Biochemist: The target is acyl carrier protein from Campylobacter: MQQIKQFFKNIGREDLDENSQNLLSSGLIDSLDIMAFIAEVQKHYKKPFLLGGGGGVEPNDFENFENIKKLIERVML

The starting binder is a nanobody, numbered sequentially along its chain: QVQLQESGGGLVQAGGSLRLSCAASGSISSYPFAGWYRQAPGKQREFVAISLWSRRDYAGSVKGRFTISRDNAKNTVYLQMNSLEPEDTAVYYCNVFGGLEEYWGQGTQVTVSA

Here is the predicted structure of the unmutated complex.
């Protein structure tokens, strides 16, 4: 699904797609990008995107679109 | 629910240093984001620094001079401010965030004299 690409587009990151790798570890995205991305996800699903409190969210969850997809399915769906 | 209290502000001459502390009333390990913002008189609150896991990001105007850090064991977030300039004069606010709710401190005044 291209929903993740749309979330990044909405925060001005049209340069990212399903082929982008090591997003956080390489510095391609930063903490502000992640914060903005979370806000877009919350807006779309109309529910909180909880990163802490035993939700198991880890830096690796943001390394590529496949991991982000699995994260969203785990937390939001 | 977490309550935050900033300390370490004060009056300092240009070129000086201050270390701000943001003490939490409880555990902050559940809040991966920690940040510092500032508001000068007559201006909007602006971003200064943010911490997410091992990543640290800064506003361009403070990069290389300010360092954010956090100590989860002490439930405290820090801002080390070096090479202070009069333009850094503001009330500094810390926050923590984990998705749903942001928790903010009440602020500490930093005044940098020429």

All structures and binding changes here come from computer predictions, not laboratory measurements.

Take I50T. The binder's I50, in CDR2, rests against the target's helical S31, L32 and M35. I claim this variant is a better binder than the parent sequence. Agree or disagree?

Structural biologist: Disagree; it's predicted to be about equal, so we keep the parent. The smaller, more polar threonine reaches only the target's L32, and the binder's F33 loses the target's I34, I38 and L51. The contacts don't explain why those losses cost so little.

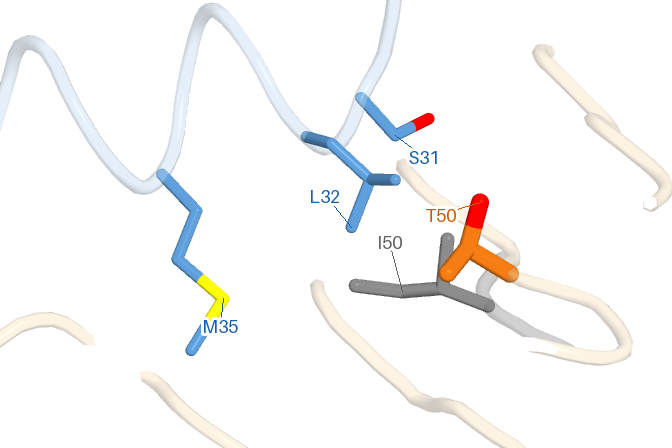
I50T beside the target's S31, L32 and M35, with the old side chain gray, the new one orange and target residues blue. Dashes in these pictures mark polar contacts in a single prediction; the text counts only contacts that most of the models share.

Biochemist: In CDR3, the binder's L100 touches the target's P48. Does the L100P variant still hold onto the target as well as before?

Structural biologist: Yes, and even better in the prediction, so L100P joins the parent sequence. The proline only grazes the target's L50, and the binder's F33 loses the target's I34, so added contact is an unlikely cause. Proline restricts the backbone and may steady CDR3 in a useful shape.

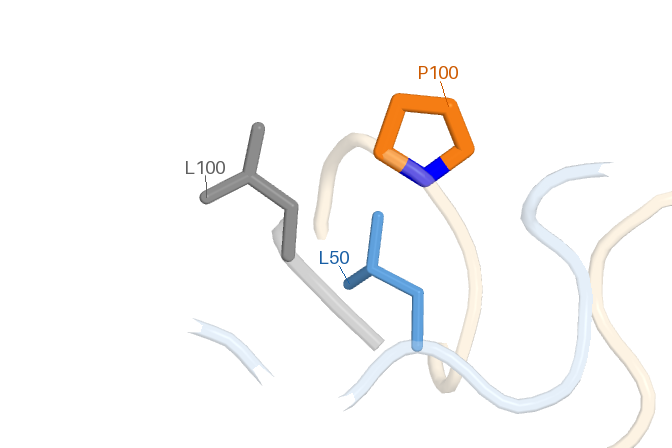
L100P near the target's L50, with the old binder laid onto the new pose.

Biochemist: The binder's G98, also in CDR3, makes backbone-to-backbone hydrogen bonds with the target's loop residues L51 and G52. Does G98Y reduce affinity?

Structural biologist: Yes, it reduces the predicted affinity. The tyrosine lies against the target's L50, and the binder's F33 regains the target's I34, but the backbone bonds disappear. A bulky ring probably keeps the two backbones from pairing.

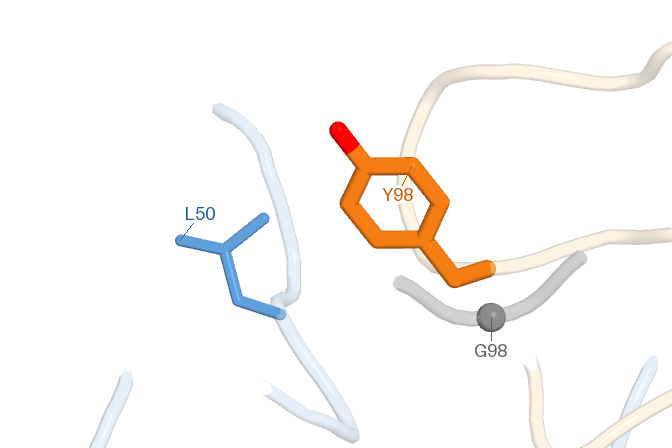
G98Y beside the target's L50.

Biochemist: In CDR2, the binder's D57 hydrogen-bonds to the side chain and backbone of the target's S31, while touching the target's similarly charged D30. What's your verdict on D57F: a help, a hindrance or neither?

Structural biologist: A large predicted hindrance, with no reliable binding pose. Phenylalanine removes the charge clash, but its ring cannot make those hydrogen bonds, which may anchor this particular arrangement.

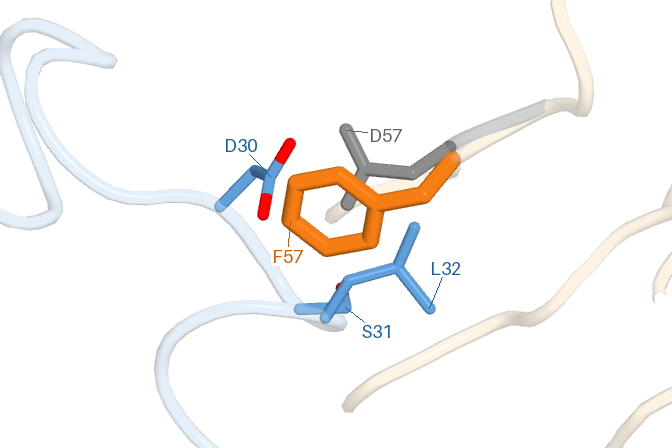
D57F near the target's D30, S31 and L32, with the variant laid onto the parent's pose.

Biochemist: D57N replaces that same aspartate, next to the target's D30 and S31, with a neutral amide of similar size. Classify it as affinity-enhancing, affinity-reducing or neutral.

Structural biologist: Affinity-reducing in the prediction, and the pose is again uncertain. Asparagine can hydrogen-bond, but it is a weaker acceptor than aspartate. I infer that, in this parent, the carboxylate's grip on the target's S31 outweighs the nearby repulsion.

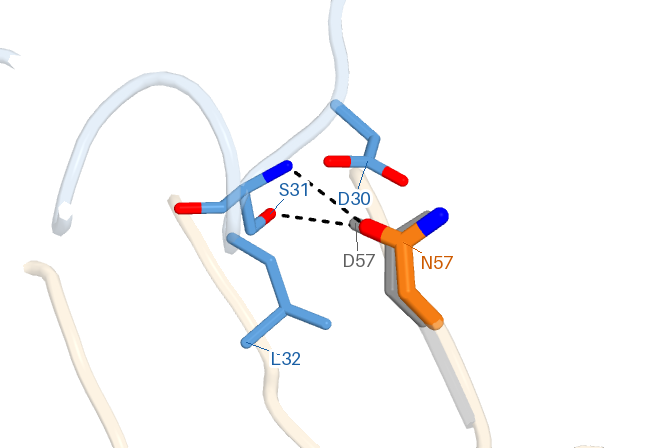
D57N near the target's D30, S31 and L32.

Biochemist: G98E changes the binder glycine that pairs with the backbone of the target's L51 and G52. Suppose I say it beats the parent sequence. Do you agree?

Structural biologist: No, predicted binding is about equal, and the glycine stays. The glutamate touches the target's L50 and hydrogen-bonds to the backbone of its L51 and G52, while the binder's F33 regains the target's I34. Unlike tyrosine, it seems to supply a substitute for the original bonds.

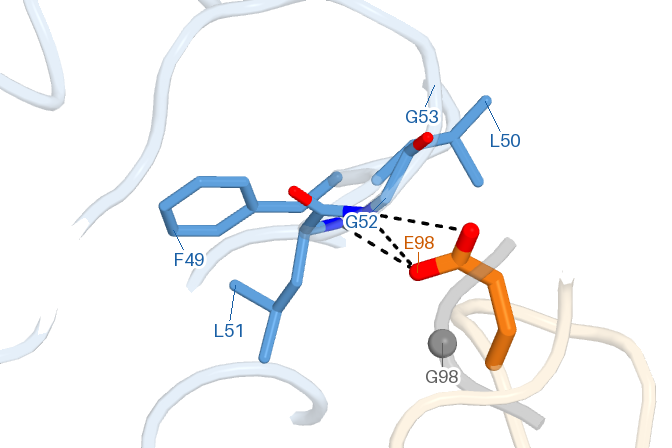
G98E alongside the target's loop from F49 to G53.

Biochemist: The binder's W53, in CDR2, spreads across the target's L24, L51, V57, E58, P59 and F62. Does W53I hold on as well?

Structural biologist: Yes, about as well by prediction, so the parent stands. However, the binder adopts a different pose, with the isoleucine against the target's S31 and M35. The new arrangement may compensate, so this doesn't show that isoleucine can fill the tryptophan's site.

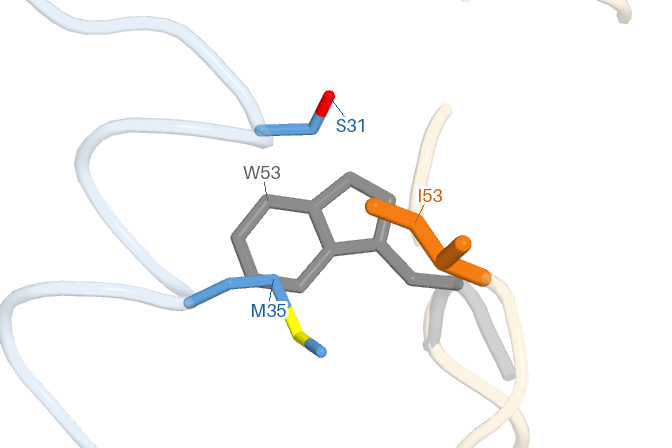
W53I near the target's S31 and M35, with the old binder laid onto the new pose.

Biochemist: Consider D57F+G98E. The binder's D57 bonds to the target's S31, and its G98 to the target's L51 and G52. Does the pair lower affinity?

Structural biologist: Yes, predicted affinity falls sharply, and no dependable pose emerges. On this parent, D57F alone is similarly damaging and G98E alone is neutral, so losing the aspartate is the likely cause.

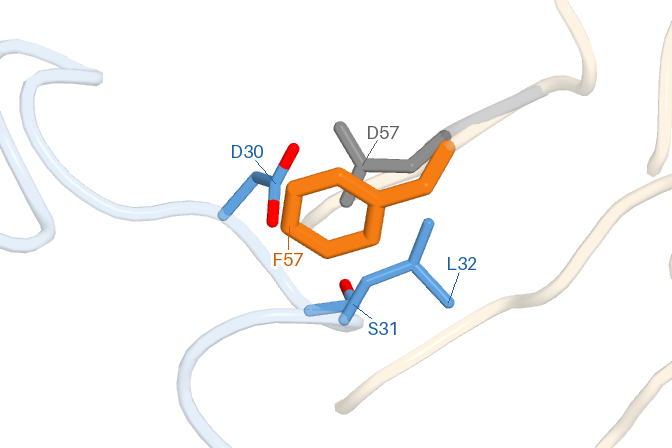
The D57F mutation of D57F+G98E near the target's D30, S31 and L32, with the variant laid onto the parent's pose.

Biochemist: W53Q+D57L changes both the binder tryptophan covering the target's patch around V57, P59 and F62 and the binder aspartate bonded to the target's S31. Help, hindrance or neither?

Structural biologist: A major hindrance in the model, which cannot place the binder with confidence. A polar amide replaces a broad nonpolar ring, and leucine offers no side-chain hydrogen bonds. Either could hurt, and neither mutation appears alone to separate them.

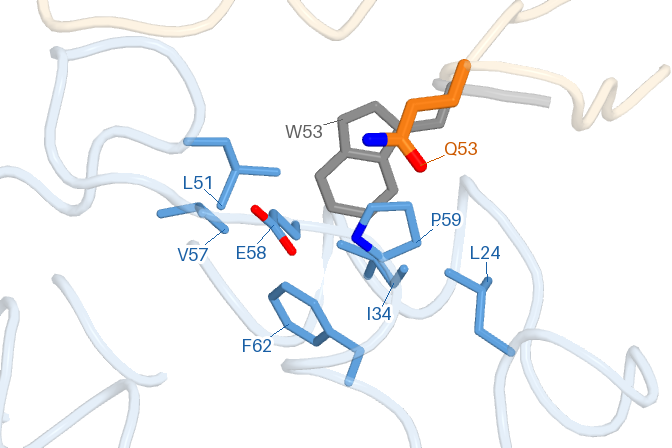
The W53Q mutation of W53Q+D57L near the target's L24, L51, V57, P59 and F62, with the variant laid onto the parent's pose.

Biochemist: In the current parent, the binder's I50 touches the target's S31 and L32. How would you classify I50L?

Structural biologist: Strongly affinity-enhancing by prediction, and it joins L100P in the parent sequence. Leucine keeps both contacts and also reaches the target's M35. It branches farther from the backbone than isoleucine or threonine, which may let it fit this largely nonpolar helix surface better.

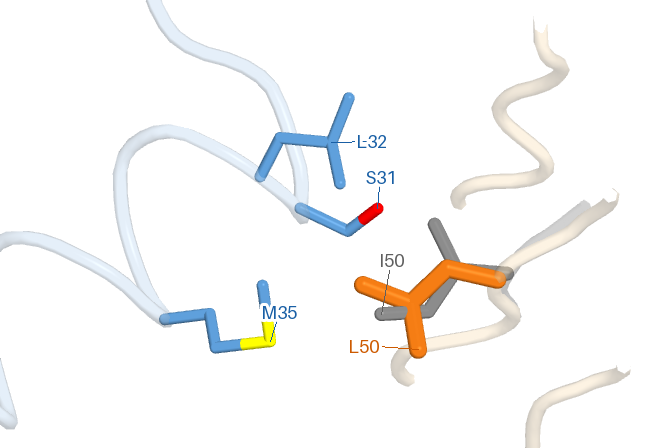
I50L against the target's S31, L32 and M35.

Biochemist: In this new parent, the binder's G98 still pairs with the backbone of the target's L51 and G52. My claim is that G98E improves binding here. Agree or disagree?

Structural biologist: Disagree; it's predicted to bind worse. The glutamate again bonds to that backbone, and it touches the target's L50 and L51. The binder's P100 gains the target's P48, while its P32 loses the target's G52. These shifts don't clearly explain the drop, but a mutation's effect evidently depends on its parent.

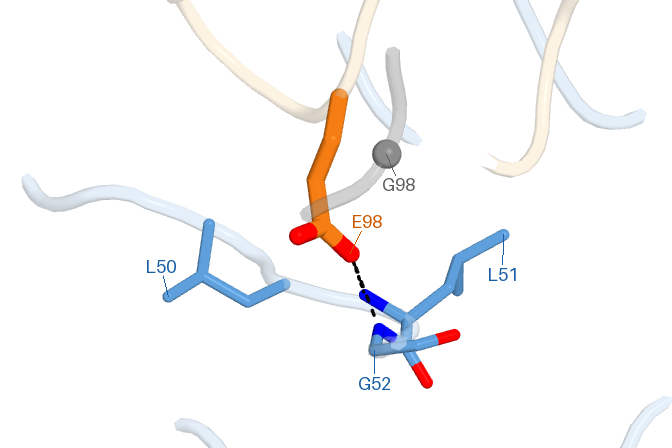
G98E beside the target's L50, L51 and G52.

Biochemist: Now R55K+D57F, both in CDR2. The binder's R55 touches the target's L24 and D30, and its D57 sits near the target's D30 while bonding to S31. Does this variant keep its hold?

Structural biologist: Yes, and the predicted hold is better, so both mutations enter the parent sequence. The pose shifts. The binder's K55 touches the target's P59 and hydrogen-bonds to N60, while its F57 settles against the target's L24 and S25. The binder's P32 gains the target's V57, and its F33 trades the target's M35 and I38 for V57 and F62. The binder's F47 leaves the target's L32.

The shift seems to give the phenylalanine a nonpolar partner and remove the charge clash. D57F hurts in the earlier parent, so its value here may depend on R55K, I50L or both.

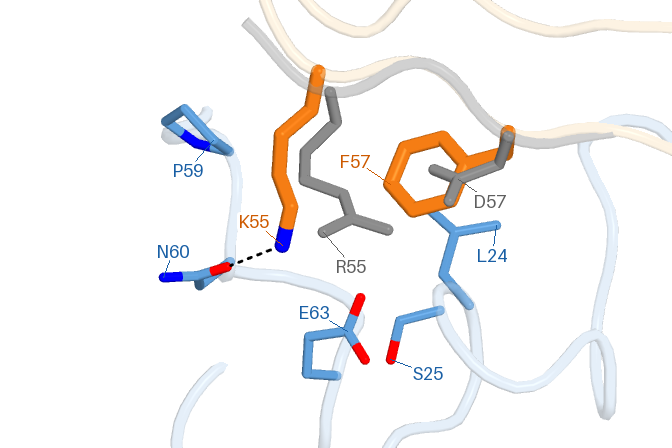
R55K+D57F near the target's L24, S25, P59 and N60, with the old binder laid onto the new pose.

Biochemist: The binder's W53 now touches the target's G52 and V57 and hydrogen-bonds to the V57 backbone, while its F57 rests on the target's L24 and S25. Does W53G+F57D weaken binding?

Structural biologist: Yes, greatly in the prediction, leaving no trustworthy pose. Glycine removes the whole ring, and aspartate puts a charge where phenylalanine meets a leucine. Both are plausible costs, but I can't apportion them.

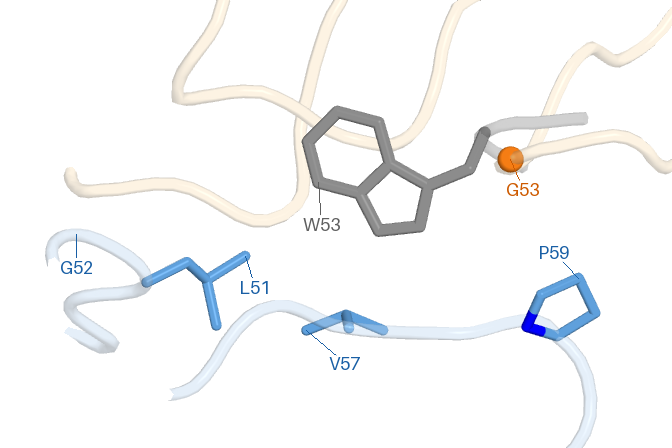
The W53G mutation of W53G+F57D near the target's L51, G52, V57 and P59.

Biochemist: The binder's G98 retains a backbone hydrogen bond to the target's L51. What's the verdict on G98R?

Structural biologist: A severe predicted hindrance, and the pose is unresolved. A long, charged side chain probably disturbs the close approach of the backbones. Like tyrosine and glutamate, arginine fails to improve on glycine.

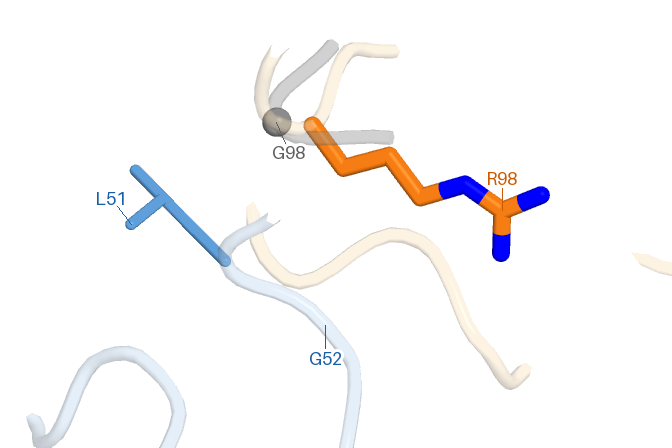
G98R near the target's L51 and G52, with the variant laid onto the parent's pose.

Biochemist: Next door, the binder's G99 only brushes the target's L50. Is G99P enhancing, reducing or neutral?

Structural biologist: Strongly reducing for predicted affinity, with no convincing pose. So slight a contact hardly explains that. Glycine permits backbone angles that proline forbids, so the mutation may distort CDR3 and displace the binder's G98.

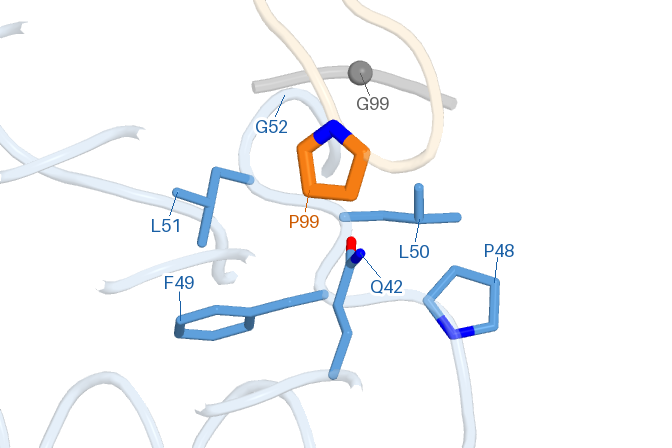
G99P near the target's Q42 and P48 to G52, with the variant laid onto the parent's pose.

Biochemist: The binder's F97, in CDR3, lies against the target's S31, I34, M35 and I38. I propose that F97L binds better than the parent sequence. Agree or disagree?

Structural biologist: Disagree; it's predicted to bind far worse, and its placement is uncertain. Leucine is still hydrophobic, but probably lacks the broad, flat surface needed to span these helix residues.

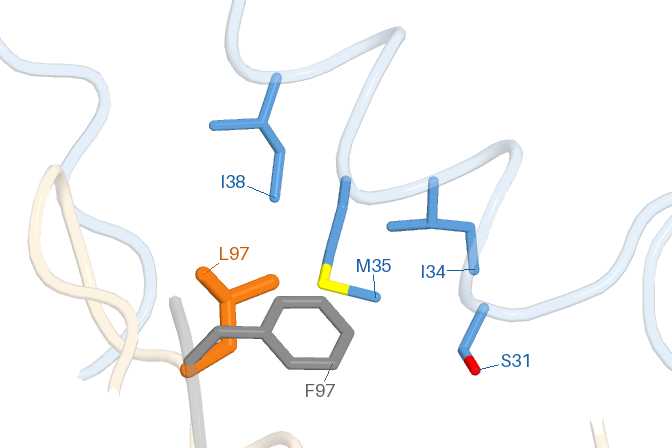
F97L near the target's S31, I34, M35 and I38, with the variant laid onto the parent's pose.

Biochemist: Which design is best overall?

Structural biologist: The one carrying I50L+R55K+D57F+L100P. It has a confidently modelled interface and is predicted to bind far better than the starting nanobody. Its sequence is: QVQLQESGGGLVQAGGSLRLSCAASGSISSYPFAGWYRQAPGKQREFVALSLWSKRFYAGSVKGRFTISRDNAKNTVYLQMNSLEPEDTAVYYCNVFGGPEEYWGQGTQVTVSA

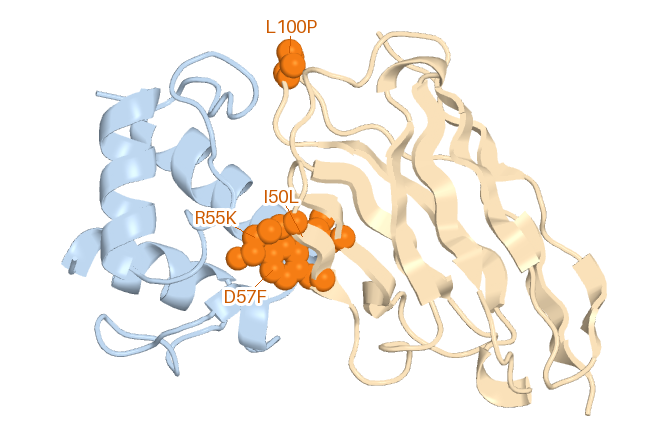
The final complex, with the target pale blue, the binder pale orange and side chains that differ from the start as orange spheres.

Biochemist: So what does this target want from a binder?

Structural biologist: The predictions favor nonpolar coverage, supported by a few hydrogen bonds. On the target's helix from S31 to I38, they favor the binder's aromatic F97, with framework Y37 bonding to the target's S31 and W104 touching its M35. Leucine is preferred at binder position 50, where it ends up against the target's L24 and S31.

The target's patch around V57, P59 and F62 is covered by the binder's P32, F33, L52 and W53. Beside it, the predictions favor binder K55 and F57 together, reaching the target's N60 and L24 respectively. In CDR3, they favor glycines at 98 and 99 followed by proline at 100, with G98 bonding to the backbone of the target's L51.

They argue against shrinking the binder's F97, adding bulk or charge at 98, putting proline at 99, or stripping the rings from 53 and 57 together. Binder position 57 depends on context: the earlier pose favors aspartate bonded to the target's S31, while the shifted pose accommodates an aromatic ring against its L24.